Tuning a nanobody against an Atopostipes DUF3284 protein

The starting design is a 113-residue nanobody that sits against a mostly helical surface of its target, a DUF3284 domain-containing protein from Atopostipes. All structures and outcomes described here are computed, and none has been measured in an experiment.

Target sequence: MEVVKKLNVPINYLFDVFEQSIQSDILAQTGKKLTEDEFTNFEYVKEFSKNNKATIHIEKYVRGQVYAYSTHTDKNTISVKYEVRSVDEQTSELRYSENIVSNGYLQKINDAFVGFIWGLLKKKRFKEMLNQIEQEYTG

Starting nanobody: DVQLQASGGGSVQAGGSLRLSCVASQNILMFLSVGWYRQVPGSQRERVALIHREKIKYAGSVEGRFTISRDNAKNSIYLQMNNLKPEDSAVYYCRAYLLQPYWGQGTQVTVSS

The two are predicted to dock like this:
């Protein structure tokens, strides 16, 4: 899945959102308070729901440029990348990309169709989250 | 799931003071911003005070009279309201934000002349 969107917010605001989200998640899952300089290569276990845990590895975090991480389960590896650039002082462009590698299970046509439908629903929810991030910006 | 519980509303005469409290079910350090909003019937909710990371902002109509604060150990956000005016009468809501908003239930503030 890939989403490219312009947001009427400065690039540092987007990275304030990323930083807070990462810090909050790590604090909730591990009890540790990290600074941005400690994010790259940090690894932790995240519980998404009861009985649904994954290992999160932060692949790269560079304020003003990129935030990339991978999620590892027994069944899947999901790689996520946010690439951001400043369009001007008040406008940013965000590129979200996601790659899912399954552990070689169901490769049938039905799985491709289901993945397409879930991709459309996930993309809508992701765009709604981006709109909320934009609306929250107050200058 | 994040839950916010607001309290401390009531009736006071003009010139009086009230302190609103909001207790979060989770660590308030997880939020990008926390704040207080108010709503008069027939109007949209308006922001009264905000803590965004370490920056504090107030609505112009309350600046100098209201003070927002937080106590991280108690997972609580406060609004100290001084020199209250009849136009401050509203339902007050606490709000927290991380990627999506979370709202408390309202607490009524009534200021009589």
């Amino acid at each position: 899945m890939e989403v490219v969107k312009k947001l009427n917010v400065p690039i540092n605001y987007l990275f304030d959102v990323f930083e807070q989200s990462i810090q909050s998640d790590i604090l909730a899952q591990t009890g540790k308070k990290l600074t941005e300089d400690e994010f790259t290569n940090f690894e932790y276990v995240k519980e998404f729901s009861k009985n649904n845990k994954a290992t999160i590895h932060i692949e790269k975090y560079v304020r003003g440029q990129v935030y990339a991480y991978s999620t590892h389960t027994d069944k899947n590896t999901i790689s996520v990348k946010y690439e951001v650039r400043s369009v001007d002082e008040q406008t940013s462009e965000l590129r979200y990309s996601e790659n899912i590698v399954s552990n070689g299970y169901l490769q049938k046509i039905n799985d491709a169709f289901v993945g397409f439908i879930w991709g459309l629903l996930k993309k809508k929810r992701f765009k709604e989250m981006l709109n909320q991030i934009e609306q929250e910006y107050t200058g | 799931d994040v839950q916010l519980q607001a309290s401390g509303g009531g009736s006071v005469q003009a010139g009086g003071s009230l302190r609103l409290s909001c207790v979060a079910s989770q660590n308030i350090l997880m939020f990008l911003s926390v704040g207080w909003y108010r709503q008069v019937p027939g109007s949209q909710r308006e922001r009264v005070a905000l803590i965004h990371r370490e920056k504090i902002k107030y609505a112009g109509s309350v600046e100098g009279r209201f003070t927002i604060s937080r106590d991280n150990a108690k997972n609580s956000i406060y609004l100290q309201m001084n020199n209250l005016k009849p136009e401050d009468s509203a339902v007050y809501y606490c709000r927290a934000y991380l990627l999506q908003p979370y709202w408390g239930q309202g607490t009524q503030v009534t200021v009589s002349s």

Residues are numbered sequentially along each chain, without an antibody numbering scheme. The nanobody's CDR1 loop lies along the target's Val17, Gln20 and Ser24 and also reaches Glu136. CDR2 meets the target's Tyr13, Asp16, Glu19 and C-terminal tail, while CDR3 spans the helical stretches around Ser21 and Ile133. Each variant is made from the baseline, the best design so far, and compared with it.

What does Phe31→Val do in CDR1, where the nanobody's phenylalanine only grazes the target's Gln20 and Ser24? The variant is predicted to bind more weakly, and the baseline stays. No reliable bound arrangement emerges. So slight a contact does not explain the loss, though the ring may help shape the loop.

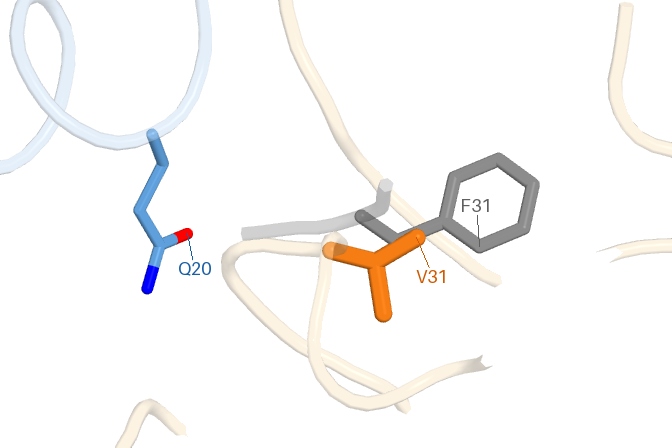
Phe31→Val near the target's Gln20, with the old side chain in gray, the new one in orange and target residues in blue. In every panel, a dashed line is a polar contact in that particular model; only those that persist from model to model count as bonds in the text.

How does Met30→Leu + Arg53→Tyr fare? In CDR1, Met30 rests on the target's Ser24 and hydrogen-bonds to it through the backbone. In CDR2, Arg53 lies against the target's Asp16, bonds to its backbone and forms a salt bridge with Glu19. Predicted affinity decreases sharply, and the model cannot place the nanobody with confidence. Losing the salt bridge is a plausible cause, but this pair cannot separate the two edits.

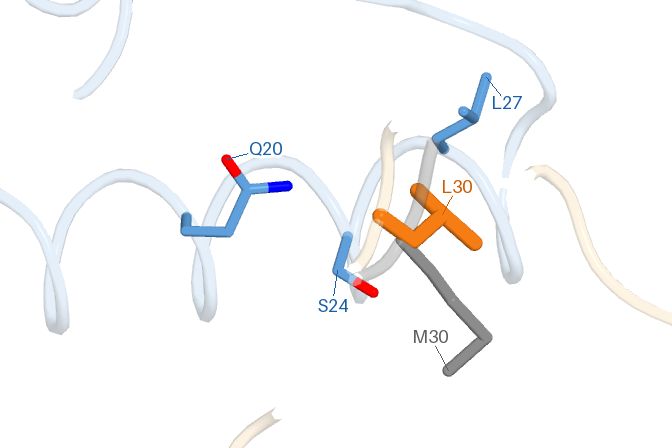
Met30→Leu beside the target's Gln20, Ser24 and Leu27.

What about Arg53→Ala + Leu99→Pro, which changes the same arginine along with a CDR3 leucine that lies against the target's Met129 and Ile133? The modelled interaction gets much weaker, again with no dependable placement. Alanine has neither arginine's reach nor its charge, and proline constrains the backbone, so either edit could be responsible.

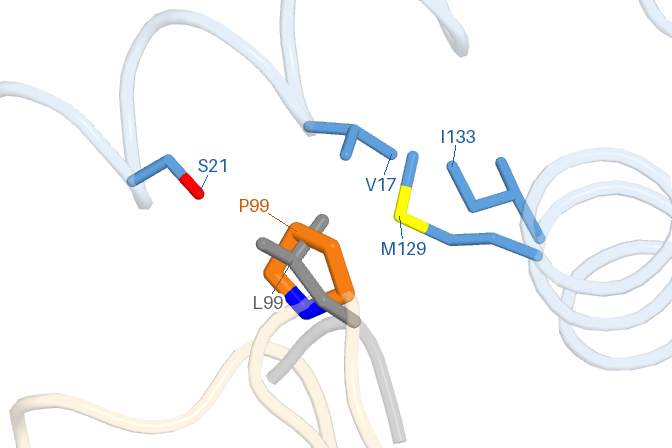
Leu99→Pro among the target's Val17, Ser21, Met129 and Ile133.

In CDR3, Tyr97 leans on the target's Gln132 and Glu136. What happens when Tyr97→Phe removes its hydroxyl? This variant is predicted to bind more tightly and becomes the baseline. The ring keeps those neighbours and adds the target's Ile133, although the nanobody's Lys57 loses a hydrogen bond to the backbone of Gly139. A wholly nonpolar ring probably settles more comfortably beside the isoleucine.

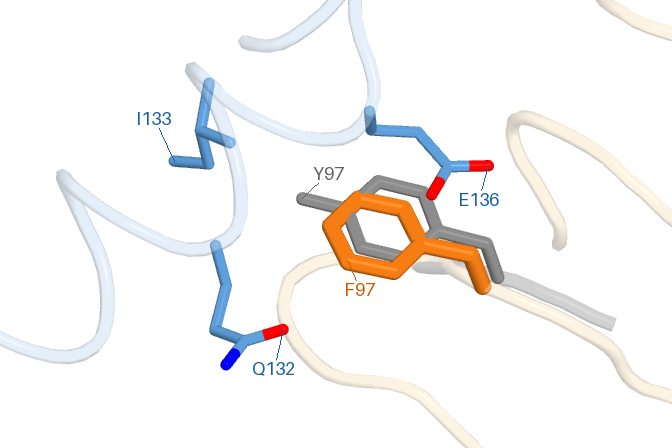
Tyr97→Phe against the target's Gln132, Ile133 and Glu136.

Ser33 in CDR1 hydrogen-bonds to the target's Glu136. What follows from Ser33→Arg? The edit is predicted to be severely damaging and is dropped. No trustworthy complex is found. Arginine could in principle pair with glutamate, but where a serine already reaches its partner there may be no room for so long a side chain.

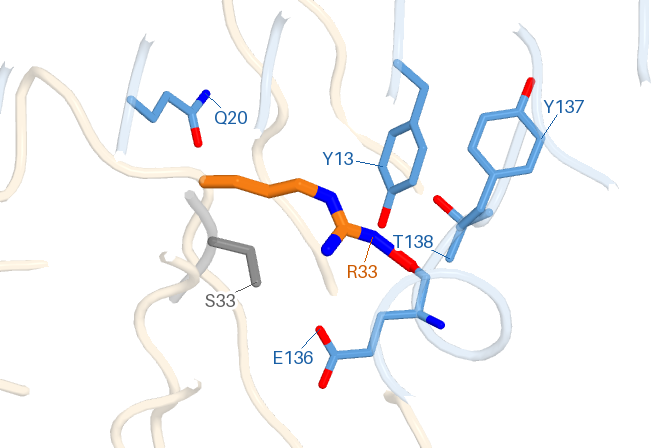
Ser33→Arg near the target's Tyr13, Gln20, Glu136, Tyr137 and Thr138.

How does Ser33→Thr + His52→Met compare, changing that serine together with a CDR2 histidine that touches the target's Tyr13? The pair outperforms the baseline in silico, and both edits are carried forward. Thr33 keeps the hydrogen bond and also presses against Glu136, while Met52 contacts both Tyr13 and Glu136. The nanobody's Pro101 eases away from the target's Gln132. A snugger fit around the glutamate may explain the gain, though neither edit can be credited alone.

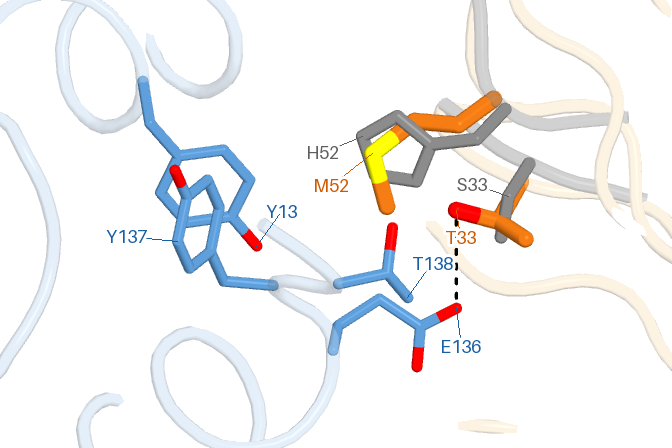
Ser33→Thr + His52→Met beside the target's Tyr13, Glu136, Tyr137 and Thr138.

Leu50 in CDR2 just brushes Thr138 in the target's tail. What does Leu50→His make of that position? Predicted affinity increases, and the histidine joins the baseline. It sits against Thr138 and hydrogen-bonds to it. A polar ring likely suits this partner because it offers a bond that leucine's side chain cannot make.

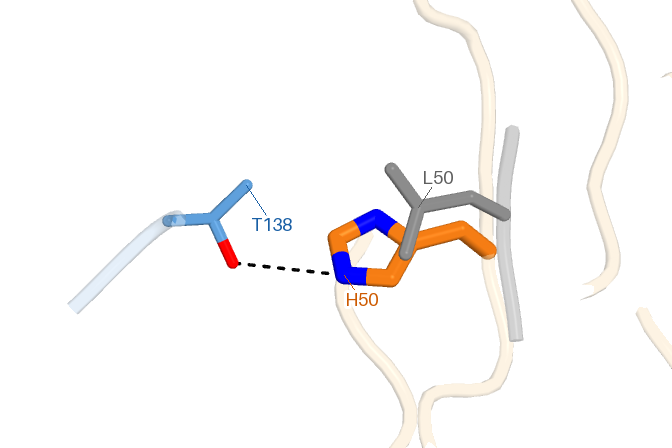
Leu50→His next to the target's Thr138.

In CDR1, Leu32 now nestles against the target's Tyr13 and Gln20. What is the effect of Leu32→Met? The variant is predicted to bind far more weakly and is set aside. Methionine makes no lasting contact with the target. The nanobody's Phe31 moves onto the target's Gln23, Ser24 and Leu27, while Leu29 and Met30 lose backbone hydrogen bonds to Gln20 and Ser24, respectively. Leucine's branched shape appears to hold the loop in position in a way the more flexible methionine does not.

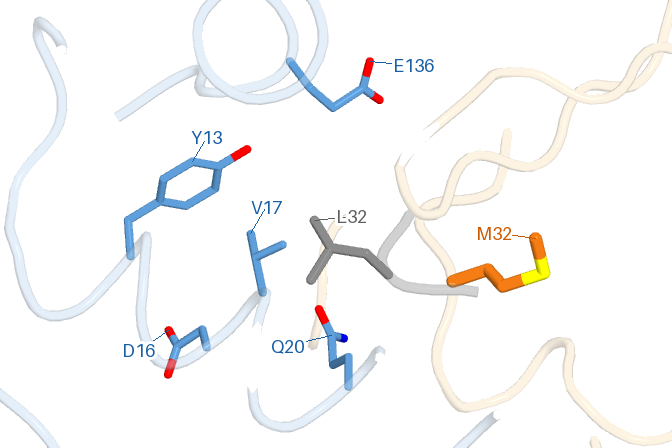
Leu32→Met among the target's Tyr13, Asp16, Val17, Gln20 and Glu136.

What comes of Pro101→Tyr in CDR3, where the proline only skims the target's Gln132? It underperforms in silico, so proline stays. The tyrosine does make fuller contact with Gln132, which leaves the result unexplained by contacts. Proline's rigidity may be worth more to the loop than the added surface.

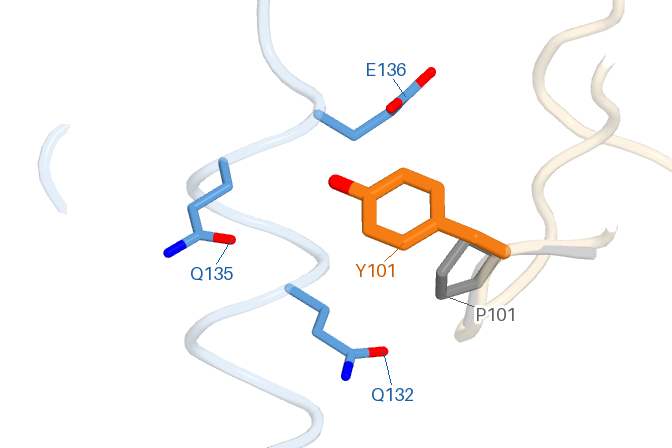
Pro101→Tyr near the target's Gln132, Gln135 and Glu136.

Phe97 covers the target's Gln132, Ile133 and Glu136, and its neighbour Leu98 rests on Gln20 and Ser21. How does the nanobody respond to Phe97→Pro + Leu98→Met? The modelled interaction weakens greatly, and neither edit is kept. The nanobody shifts on the target, bringing Pro97 to Tyr13, Gln20 and Glu136 and leaving Met98 with only glancing contacts. New polar links form elsewhere, but Leu29 and Met30 lose backbone bonds and Leu32 leaves the target's Tyr13. The original pair probably helps seat the whole interface, though their separate roles are unresolved.

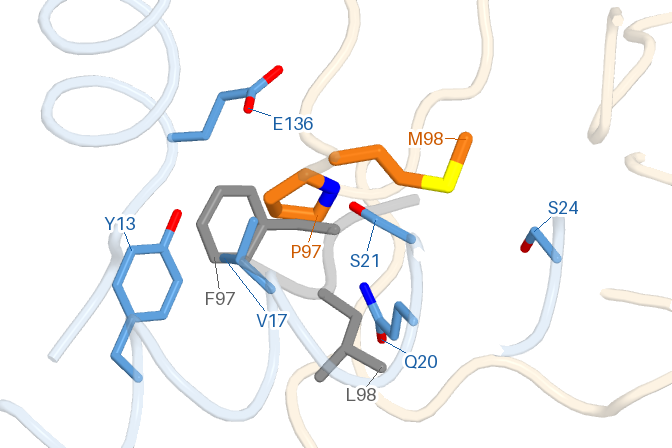
Phe97→Pro + Leu98→Met, with the old binder laid onto the new pose, near the target's Tyr13, Val17, Gln20, Ser21, Ser24 and Glu136.

In the current baseline, Arg53 hydrogen-bonds to the target's Gln20 as well as engaging Asp16 and Glu19. What does Arg53→Tyr do on its own? Predicted affinity falls steeply, and arginine is retained. Tyrosine preserves the contact and backbone bond with Asp16 but gives up the Glu19 salt bridge and the Gln20 bond, which likely accounts for the loss. The nanobody's Leu98 also parts from the target's Ser21. This edit could therefore have been enough to undermine the earlier pairing with Met30→Leu.

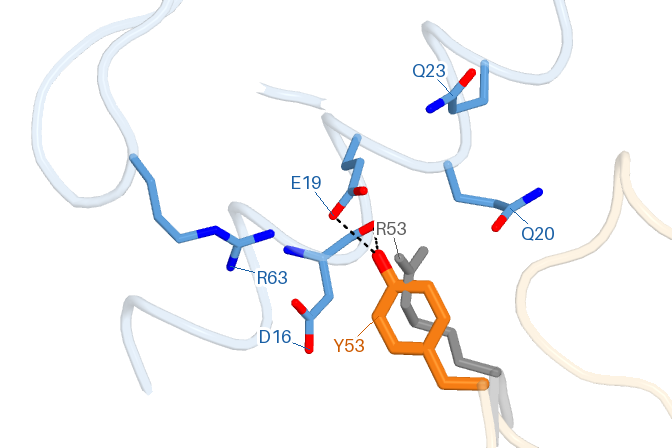
Arg53→Tyr facing the target's Asp16, Glu19, Gln20, Gln23 and Arg63.

And Arg53→Lys, which puts a different positive side chain beside the target's Asp16, Glu19 and Gln20? It too is predicted to be highly damaging and is discarded. Lysine forms salt bridges with Asp16 and Glu19, but lacks the hydrogen bonds to Gln20 and the Asp16 backbone, and comes close to the target's positive Arg63. CDR1 also rearranges, with Leu29 and Met30 losing backbone bonds. Charge alone seems insufficient without arginine's broad hydrogen-bonding tip.

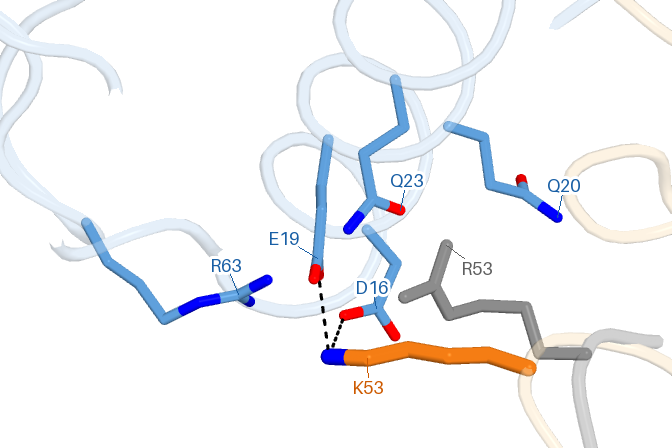
Arg53→Lys facing the target's Asp16, Glu19, Gln20, Gln23 and Arg63.

Met52 in CDR2 spans the target's Tyr13 and Glu136. Where does Met52→Ala leave the design? It is predicted to bind more weakly, so methionine remains. Alanine has no persistent target contact, Arg53 drifts near the target's Arg63, and Lys57 loses its bond to the Gly139 backbone, which the baseline had regained. The position apparently needs enough length to fill the gap.

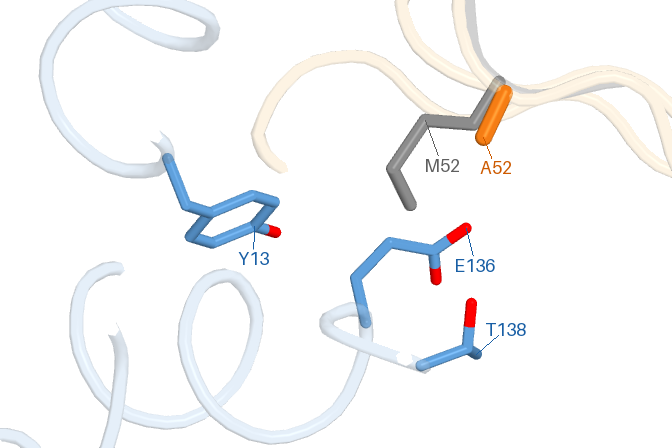
Met52→Ala near the target's Tyr13, Glu136 and Thr138.

What results from Arg95→Ile, at a CDR3 residue that forms a salt bridge with the target's Glu136? The variant underperforms in silico and is not adopted. Isoleucine hardly reaches the glutamate. The nanobody's framework Arg47 takes over the salt bridge, but Thr33 loses its hydrogen bond to Glu136 and Met52 its contact there. Arg95 may hold the glutamate where these neighbours can use it.

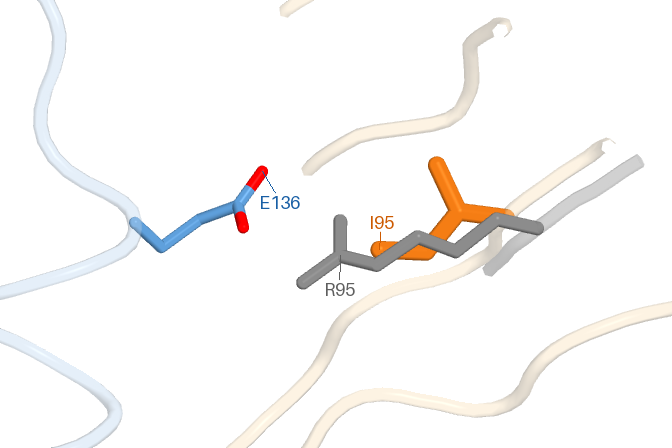
Arg95→Ile next to the target's Glu136.

How does Arg53→Trp do, setting a large ring where arginine bonds to the target's Asp16, Glu19 and Gln20? The modelled interaction gets far weaker, and the baseline stands. Tryptophan lies against the same residues but makes neither a salt bridge nor a hydrogen bond with them. Covering this polar patch is apparently no substitute for bonding to it.

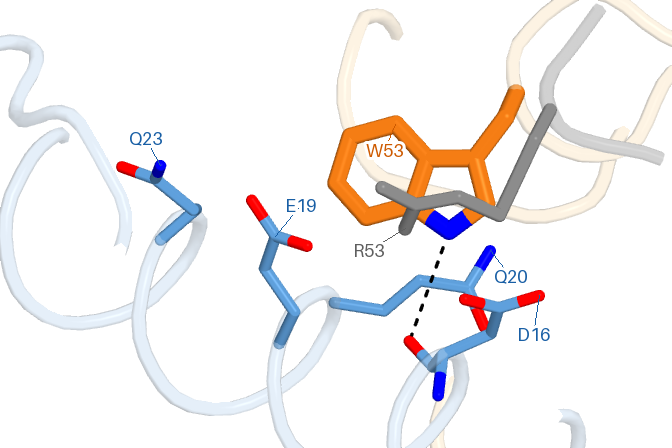
Arg53→Trp facing the target's Asp16, Glu19, Gln20 and Gln23.

The best design overall carries Ser33→Thr + Leu50→His + His52→Met + Tyr97→Phe. It is predicted to bind much more tightly than the starting nanobody, and its interface is modelled with confidence.

Final nanobody: DVQLQASGGGSVQAGGSLRLSCVASQNILMFLTVGWYRQVPGSQRERVAHIMREKIKYAGSVEGRFTISRDNAKNSIYLQMNNLKPEDSAVYYCRAFLLQPYWGQGTQVTVSS

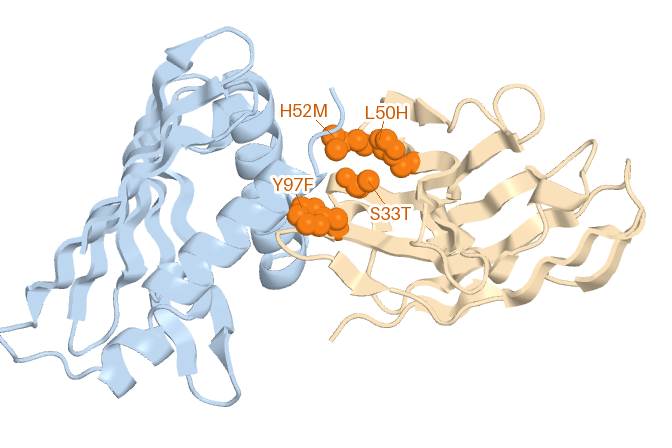
The whole final complex, with the target in pale blue, the nanobody in pale orange and the side chains that differ from the start as orange spheres.

On this target, the predictions favor arginine at nanobody position 53, where it combines charge and hydrogen bonding across the target's Asp16, Glu19 and Gln20. Around the target's Glu136, they favor positive Arg95, a small hydroxyl-bearing side chain at 33 and a long nonpolar one at 52 that also reaches Tyr13. The target's Thr138 suits a hydrogen-bonding partner such as His50, and its Ile133 a nonpolar ring such as Phe97. Branched Leu32 appears to keep the CDR1 backbone bonded to the target's Gln20 and Ser24. Leu98 and Leu99 supply further nonpolar contact, though each was changed only alongside another edit.

The predictions argue against lysine or aromatic rings at nanobody position 53, arginine at 33, methionine at 32, alanine at 52 and isoleucine at 95, and both variants that introduce proline into CDR3 fare poorly. They also favor keeping Phe31 and Pro101, a reminder that residues with little target contact may still support the loops that carry the interface.